# Tuning a helical minibinder against a bacterial aspartic protease

The target is a bacterial clan AA aspartic protease, possibly a single domain of it: MTIIPFTLLNLQGDGYHIVLEVEIFDRSFNMVLDTGASKTVLDKATVISSGLAEQDLQSTDILSTGLGTNSMESFILHLPKLRIREWEIKKVDVAVLDLSSINYAYEQMGIEPVIGVLGGDILTRYGAVIDYNKHTVRLRSRPVRKN

The starting design is a 72-residue minibinder: QEEEKEEEFEEEVAEAQKFMKKARANKKKIRKERKKGGGGDKKEFKRKLIQFIKFFLLMLRTMLKIFMLSLQ

In silico complex, binder last:
Amino acid sequence: MTIIPFTLLNLQGDGYHIVLEVEIFDRSFNMVLDTGASKTVLDKATVISSGLAEQDLQSTDILSTGLGTNSMESFILHLPKLRIREWEIKKVDVAVLDLSSINYAYEQMGIEPVIGVLGGDILTRYGAVIDYNKHTVRLRSRPVRKN
Amino acid sequence: QEEEKEEEFEEEVAEAQKFMKKARANKKKIRKERKKGGGGDKKEFKRKLIQFIKFFLLMLRTMLKIFMLSLQ
């Protein structure tokens, strides 16, 4: 069990975003923690510019088939490791999409960019507990079991 | 079973299209406000940025749901 501090961003009273520092390939990034996101997702441009190999992105037509002309490119990336403080998991699959528009908006507000969104797939698997009072999230070291 | 998954998929597609339109519209408003120089109404510009972030995240959530349903 690992307790991880987060930053709570107050967007002028119109919303609160949870931001964590994560480590991917021994590099530090920020992620938005979003319980409403069913899949963990990384920003394509940030993944490529950080030296994560572009050829390891597995292109899919999932979104273009389902959404047609309103879609965007989508990929699957098999991360060898994801680490947050002392908490570490290996061999995790994530989506990769173009998130540059959110980072542009963050930049215009003086907020550091993010590599992605930490989603409910990881949060539920590792029994996440969000403490808005302490500004922490608790993650289990092993996946929770379903019986 | 298969019919329930197809109905859920189509509902998520419709939701995603709705939020994509709203996010696109808000992005357009942000670009127009920036071209006005921004200095005269910074509160309104930031408000538009926050609204864009809100709809972008809603769009992202629905796109990720579609992604997950397609992987099953």

The binder has two helices. Helix 2 lays hydrophobic side chains across the target, from Met109 and Ile102 past Val41 to Ile62, while its Arg61 forms a salt bridge with target Asp34. Helix 1 touches the target around Leu67, Ser101 and Tyr104.

All structures and binding effects here are computed, not measured. Each round is compared with the reference, the best design so far.

## Round 1: K46R and F52L

Together, K46R and F52L are a predicted gain for binding. On helix 2, Arg46 lies against target Met109, whereas the lysine touched Gln12. The smaller Leu52 keeps target Ser101 but lets go of Ala105, and binder Ile30 and Leu49 pick up target Tyr104. Neither substitution can be credited alone, and both enter the reference.

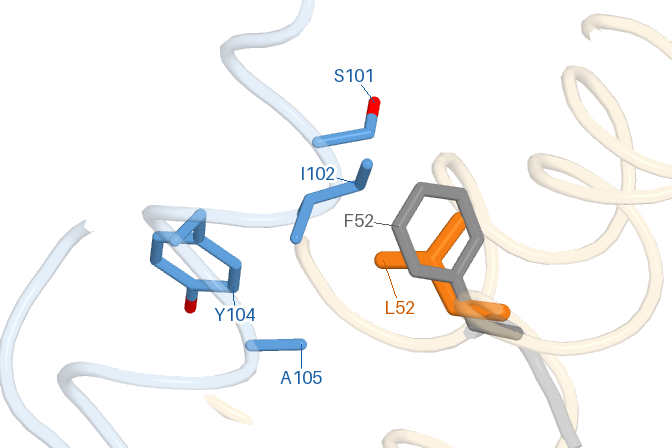
F52L near target Ser101, Tyr104 and Ala105, with the old side chain gray, the new one orange and target residues blue. Here and below, any dashes link polar atoms that lie close in one sampled model; some don't hold up in repeat predictions, and the text doesn't count them.

## Round 2: M63P and L64Q

For M63P with L64Q, the computed verdict is strongly destabilizing for binding. Binder Met63 sat against target Leu63, Leu67 and Met72, and binder Leu64 against Ala37, Lys39 and Val41. The variant cannot be placed reliably. Proline may disrupt helix 2, and glutamine may be too polar for this spot. The reference stands.

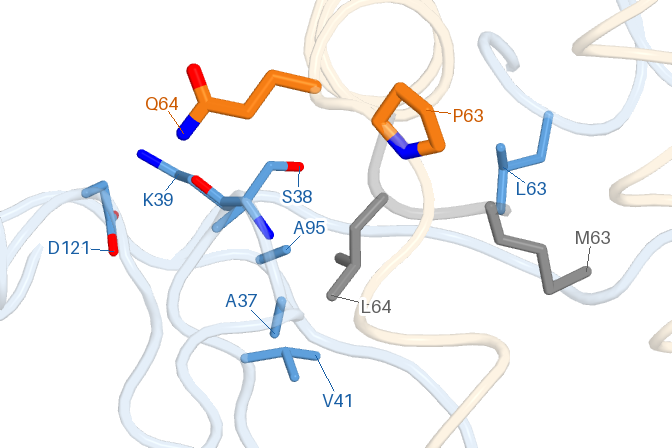
M63P and L64Q, laid onto the earlier design's pose, near target Lys39, Val41 and Leu63.

## Round 3: I53M

The I53M mutant is predicted to be affinity-neutral. Methionine preserves this helix 2 position's contacts with target Ala105 and Tyr106, and extends to His17 and Met109. The extra reach brings no clear benefit, so Ile53 stays.

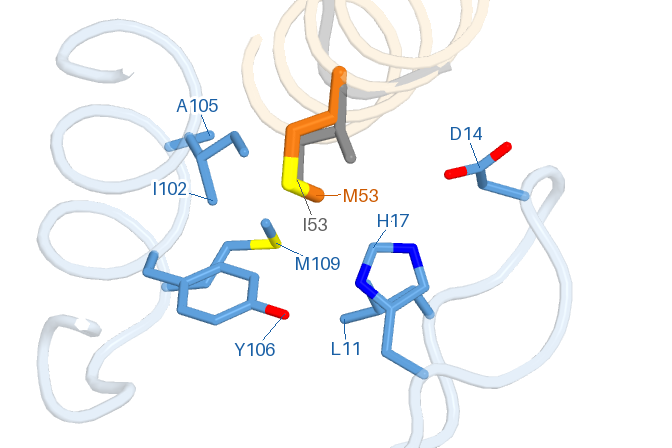
I53M among target His17, Ala105, Tyr106 and Met109.

## Round 4: I50V

I50V is binding-neutral in the model. On helix 2, isoleucine touched target Gly13 and Asp14, while valine touches Leu11 and Asp14. One carbon fewer seems to matter little here, and the reference is unchanged.

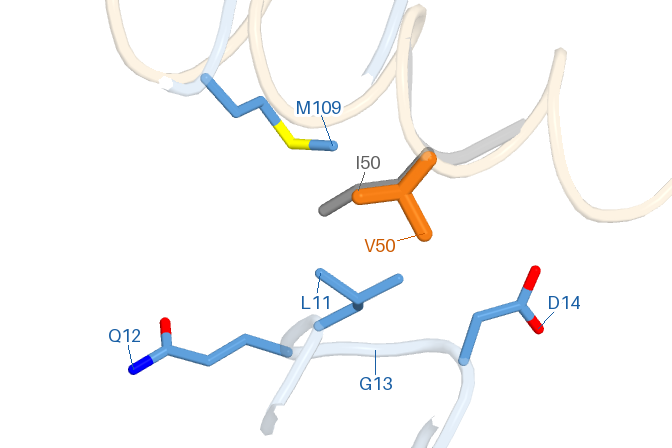
I50V beside target Leu11, Gly13 and Asp14.

## Round 5: R34Q, F56Y and I66Y

R34Q, F56Y and I66Y are jointly predicted to destabilize binding. Binder Gln34, on helix 1, keeps a hydrogen bond to target Tyr104 and adds one to Gln108. On helix 2, Tyr56 retains the phenylalanine's packing and bonds to the backbone of target Asp98, while Tyr66 trades target Leu67 for Gly66.

Binder Leu60 loses target Val41, so disturbed packing may outweigh the new hydrogen bonds. No single culprit emerges, and all three are dropped.

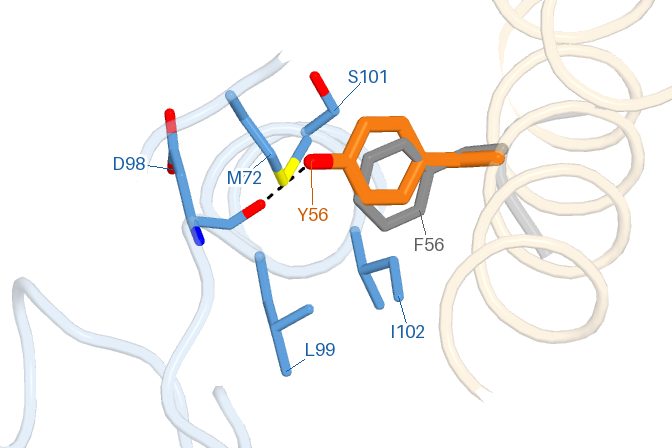
F56Y near target Asp98, Leu99, Ser101 and Ile102.

## Round 6: V13A, A16P and Q17M

The V13A, A16P and Q17M mutant is classed as reducing predicted affinity. All three sit on helix 1 near target Leu67. Ala13 only grazes the leucine that valine rested on, Pro16 maintains contact, and Met17 adds packing with it and target Thr69.

Binder Arg24 and Arg34 lose their hydrogen bonds to the target, possibly because proline distorts the helix. The set is discarded.

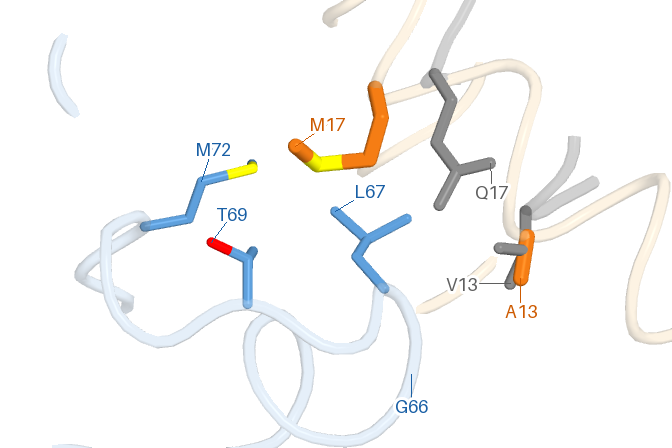
V13A and Q17M beside target Gly66, Leu67 and Thr69.

## Round 7: V13F and L52F

V13F with L52F is a computed loss for binding. Binder Phe13 adds target Leu63 to its Leu67 contact, and the restored Phe52 regains target Ala105. However, helix 1 loses contacts with target Asn70 and Tyr104. The bulkier rings may shift the binder, though either could be responsible. Val13 and Leu52 remain.

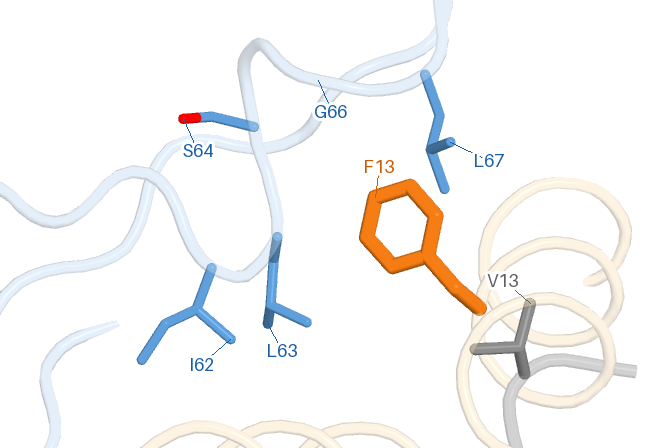
V13F near target Leu63 and Leu67.

## Round 8: L60F and K65N

The predicted verdict on L60F with K65N is strongly destabilizing for binding. On helix 2, Leu60 fitted against target Val41 and Leu99. Phenylalanine leaves Val41 for Asp98 and Ile102, and neighboring binder Phe56 loses Leu99.

Asn65 hydrogen-bonds to target Ser38, which lysine hardly reached. Crowding by the new ring is a plausible but untested cause, and neither substitution is kept.

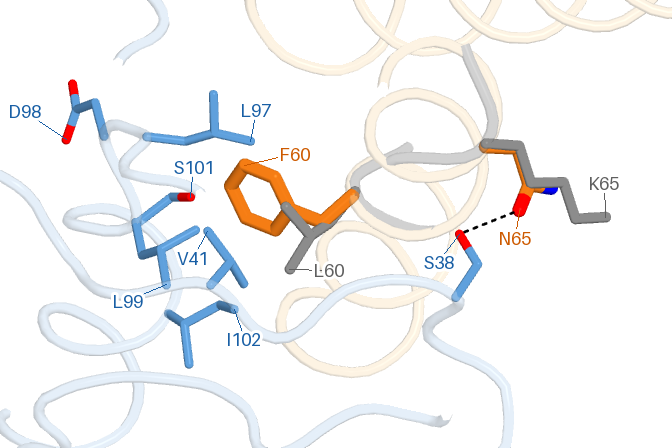
L60F and K65N near target Ser38, Val41, Leu99 and Ile102.

## Round 9: F9I

The F9I mutant is predicted to enhance affinity. Phe9, early in helix 1, leaned on target Gly66, whereas isoleucine makes no consistent contact with the target. The contacts do not explain the improvement. Ile9 joins the reference.

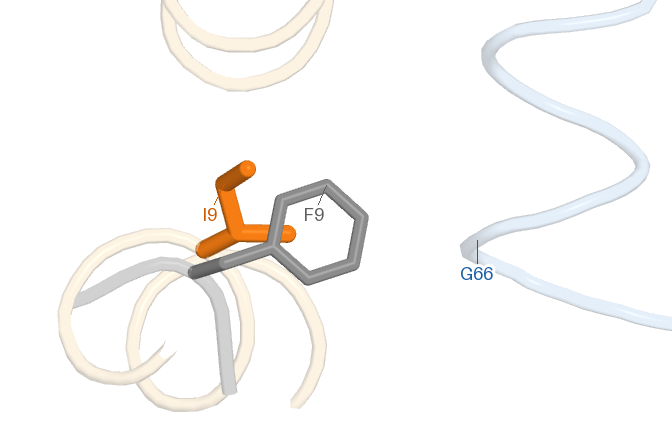
F9I near target Gly66.

## Round 10: I50L

I50L is computed to be binding-neutral. Binder Ile50 only brushes the target in this reference, while leucine settles against target Leu11, Asp14 and Met109. Binder Ile66 and Met68 lose contacts farther along helix 2. As with valine, a similar aliphatic residue seems tolerated, and Ile50 stays.

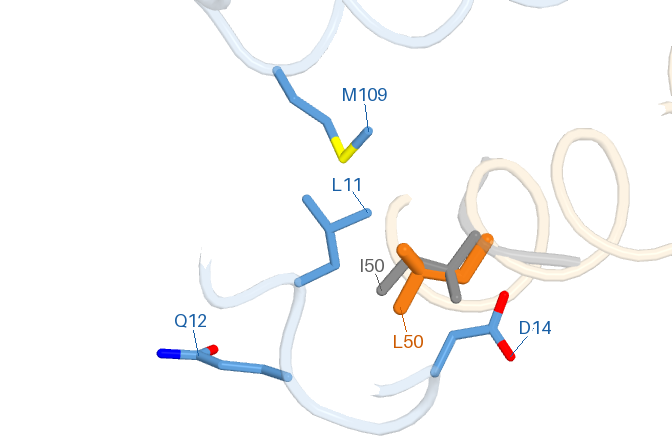
I50L beside target Leu11, Asp14 and Met109.

## Round 11: R34I

For R34I, the modelled verdict is destabilizing for binding. In this reference, binder Arg34 hydrogen-bonds to target Gln108. Isoleucine has no polar group to do so and scarcely reaches Tyr104. Contacts also rearrange along helix 1, with Val13 losing target Gly66 and Leu67. The hydrogen bond may help position the helix, and arginine is retained.

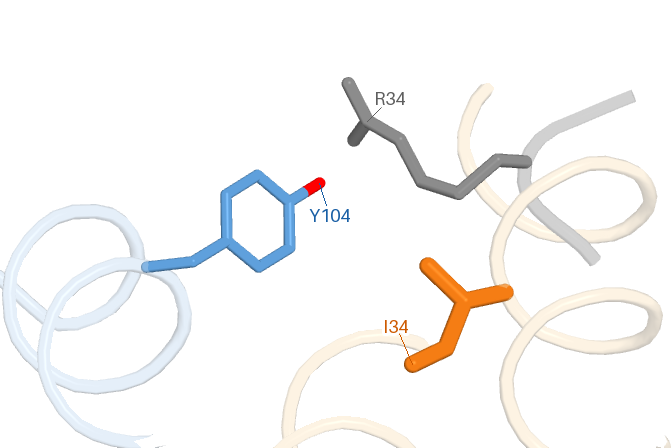
R34I near target Tyr104, with the old binder laid onto the new pose.

## Round 12: F67I

The F67I mutant comes out as affinity-enhancing in the prediction. Near the end of helix 2, phenylalanine contacted target Ile62, Ile76 and Ala95, while isoleucine meets Leu63 and Leu97. Binder Leu71 now reaches target Ile76, and Phe56 reaches Met72.

Despite some lost contacts, a compact side chain may seat the helix better on this hydrophobic patch. Ile67 is carried forward.

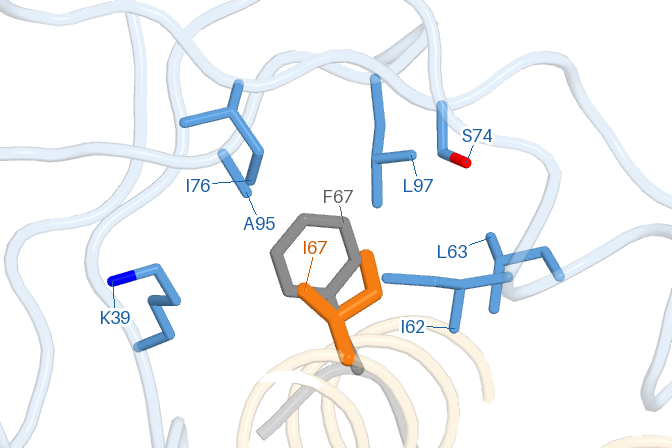
F67I among target Ile62, Leu63, Ile76, Ala95 and Leu97.

## Round 13: V13Q, A14V and M68A

V13Q, A14V and M68A together are neutral for predicted binding. Binder Gln13 covers target Gly66 and Leu67 as valine did, and position 14 has no lasting target contact before or after. On helix 2, Ala68 gives up most of methionine's contact with target Ser38. None is adopted.

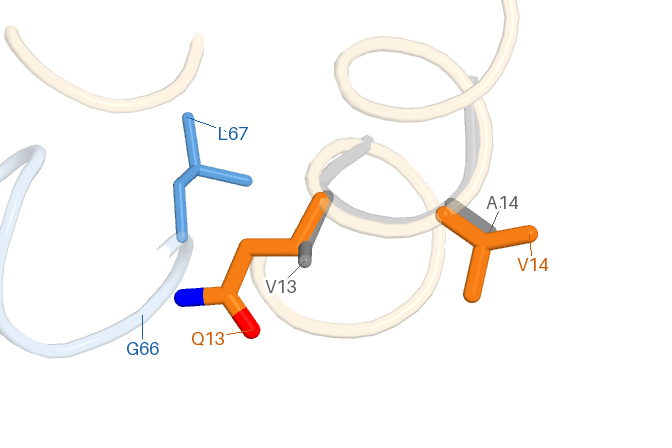
V13Q and A14V near target Gly66 and Leu67.

## Round 14: A23V, K27I and L57Y

The computed verdict on A23V, K27I and L57Y is stabilizing for binding. On helix 1, position 23 stays clear of the target, and Ile27 gives up lysine's hydrogen bond to target Ser101.

On helix 2, Leu57 touched only target Ile102. Tyrosine keeps that contact, extends to His17 and Val32, and hydrogen-bonds to Tyr106. A ring with a polar tip suits such a mixed pocket, making it the likeliest contributor, although it is not tested alone. All three enter the reference.

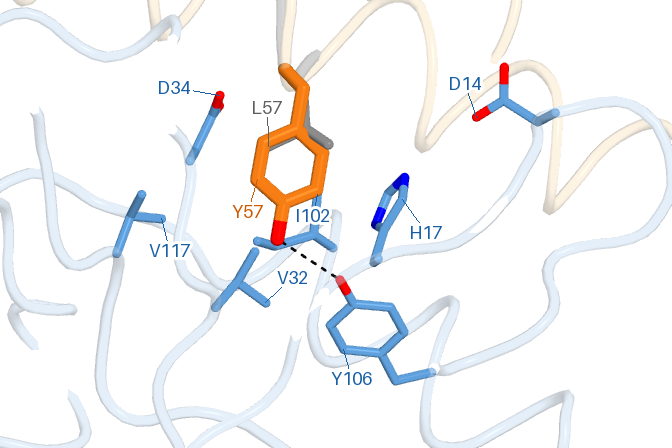
L57Y among target His17, Val32, Ile102 and Tyr106.

## Round 15: R34K

The R34K mutant is expected to be affinity-neutral. Binder Arg34 now hydrogen-bonds to target Tyr104, and lysine does the same. Unlike isoleucine, it preserves a long side chain with a donor at its tip, which may be enough. The reference keeps arginine.

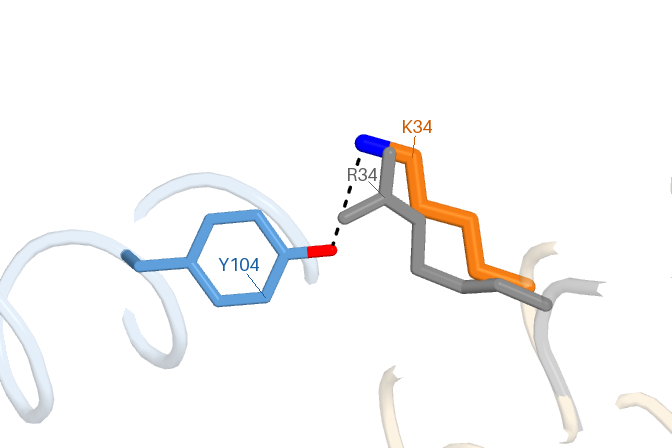
R34K beside target Tyr104.

## Round 16: R24P

R24P is a predicted loss for binding. Binder Arg24 hydrogen-bonded to the backbone of target Asn70, whereas proline touches Ser101. Binder Gln17 makes new bonds, but Val13 and Ala16 both leave target Leu67. This suggests that proline bends or displaces helix 1, and the substitution is dropped.

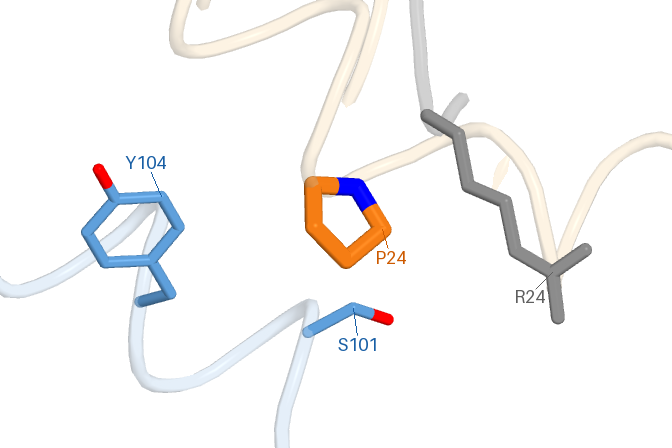
R24P near target Ser101 and Tyr104, with the old binder laid onto the new pose.

## Round 17: V13Q and R31K

For V13Q with R31K, the predicted verdict is neutral for binding. Binder Gln13 again preserves contact with target Gly66 and Leu67, and neither residue at position 31 steadily engages the target. Helix 1 exchanges a hydrogen bond to the target's Asn70 backbone for one to its Leu67 backbone. The reference holds.

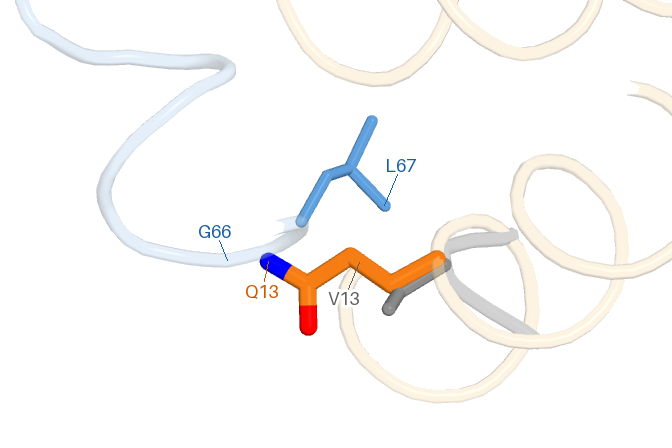
V13Q beside target Gly66 and Leu67.

## The best design

The round 14 design is the overall best: QEEEKEEEIEEEVAEAQKFMKKVRANIKKIRKERKKGGGGDKKEFRRKLIQLIKFFYLMLRTMLKIIMLSLQ

It carries F9I, A23V, K27I, K46R, F52L, L57Y and F67I. Its predicted binding is far better than that of the start, and its interface is modelled with confidence.

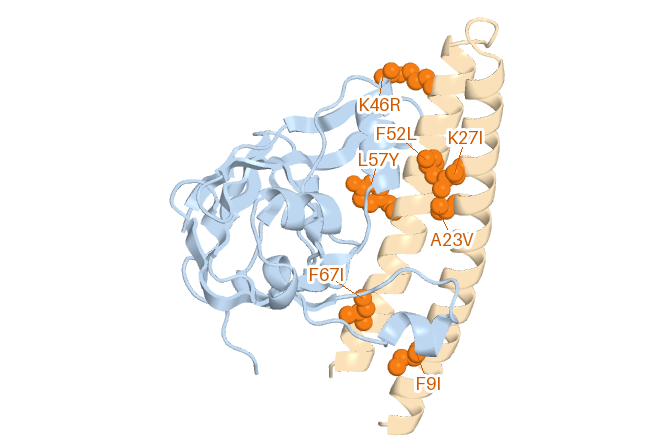
The final complex, with the target pale blue, the binder pale orange and side chains that differ from the start as orange spheres.

## What this target wants from a binder

The predictions favor a hydrophobic face on helix 2. Binder Leu49 and Ile53 cover the area around target Ala105, Phe56 and Leu60 meet Leu99, Leu64 meets Val41, and Met63 and Ile67 meet Leu63. Isoleucine is preferred to phenylalanine at 67, while position 50 accepts valine, leucine or isoleucine. Tyr57 appears well suited to the pocket by target His17 and Tyr106. Binder Arg61 pairs with target Asp34, though it is never varied.

On helix 1, the models favor isoleucine over phenylalanine at 9, valine or glutamine at 13, and arginine or lysine at 34. Arg24 supplies a hydrogen bond to the target backbone.

The predictions argue against proline within either helix, since every variant containing one fares worse. They also suggest caution with added bulk at 60 or polarity at 64, although both are tested only in combination. Extra contacts alone do not reliably improve predicted binding.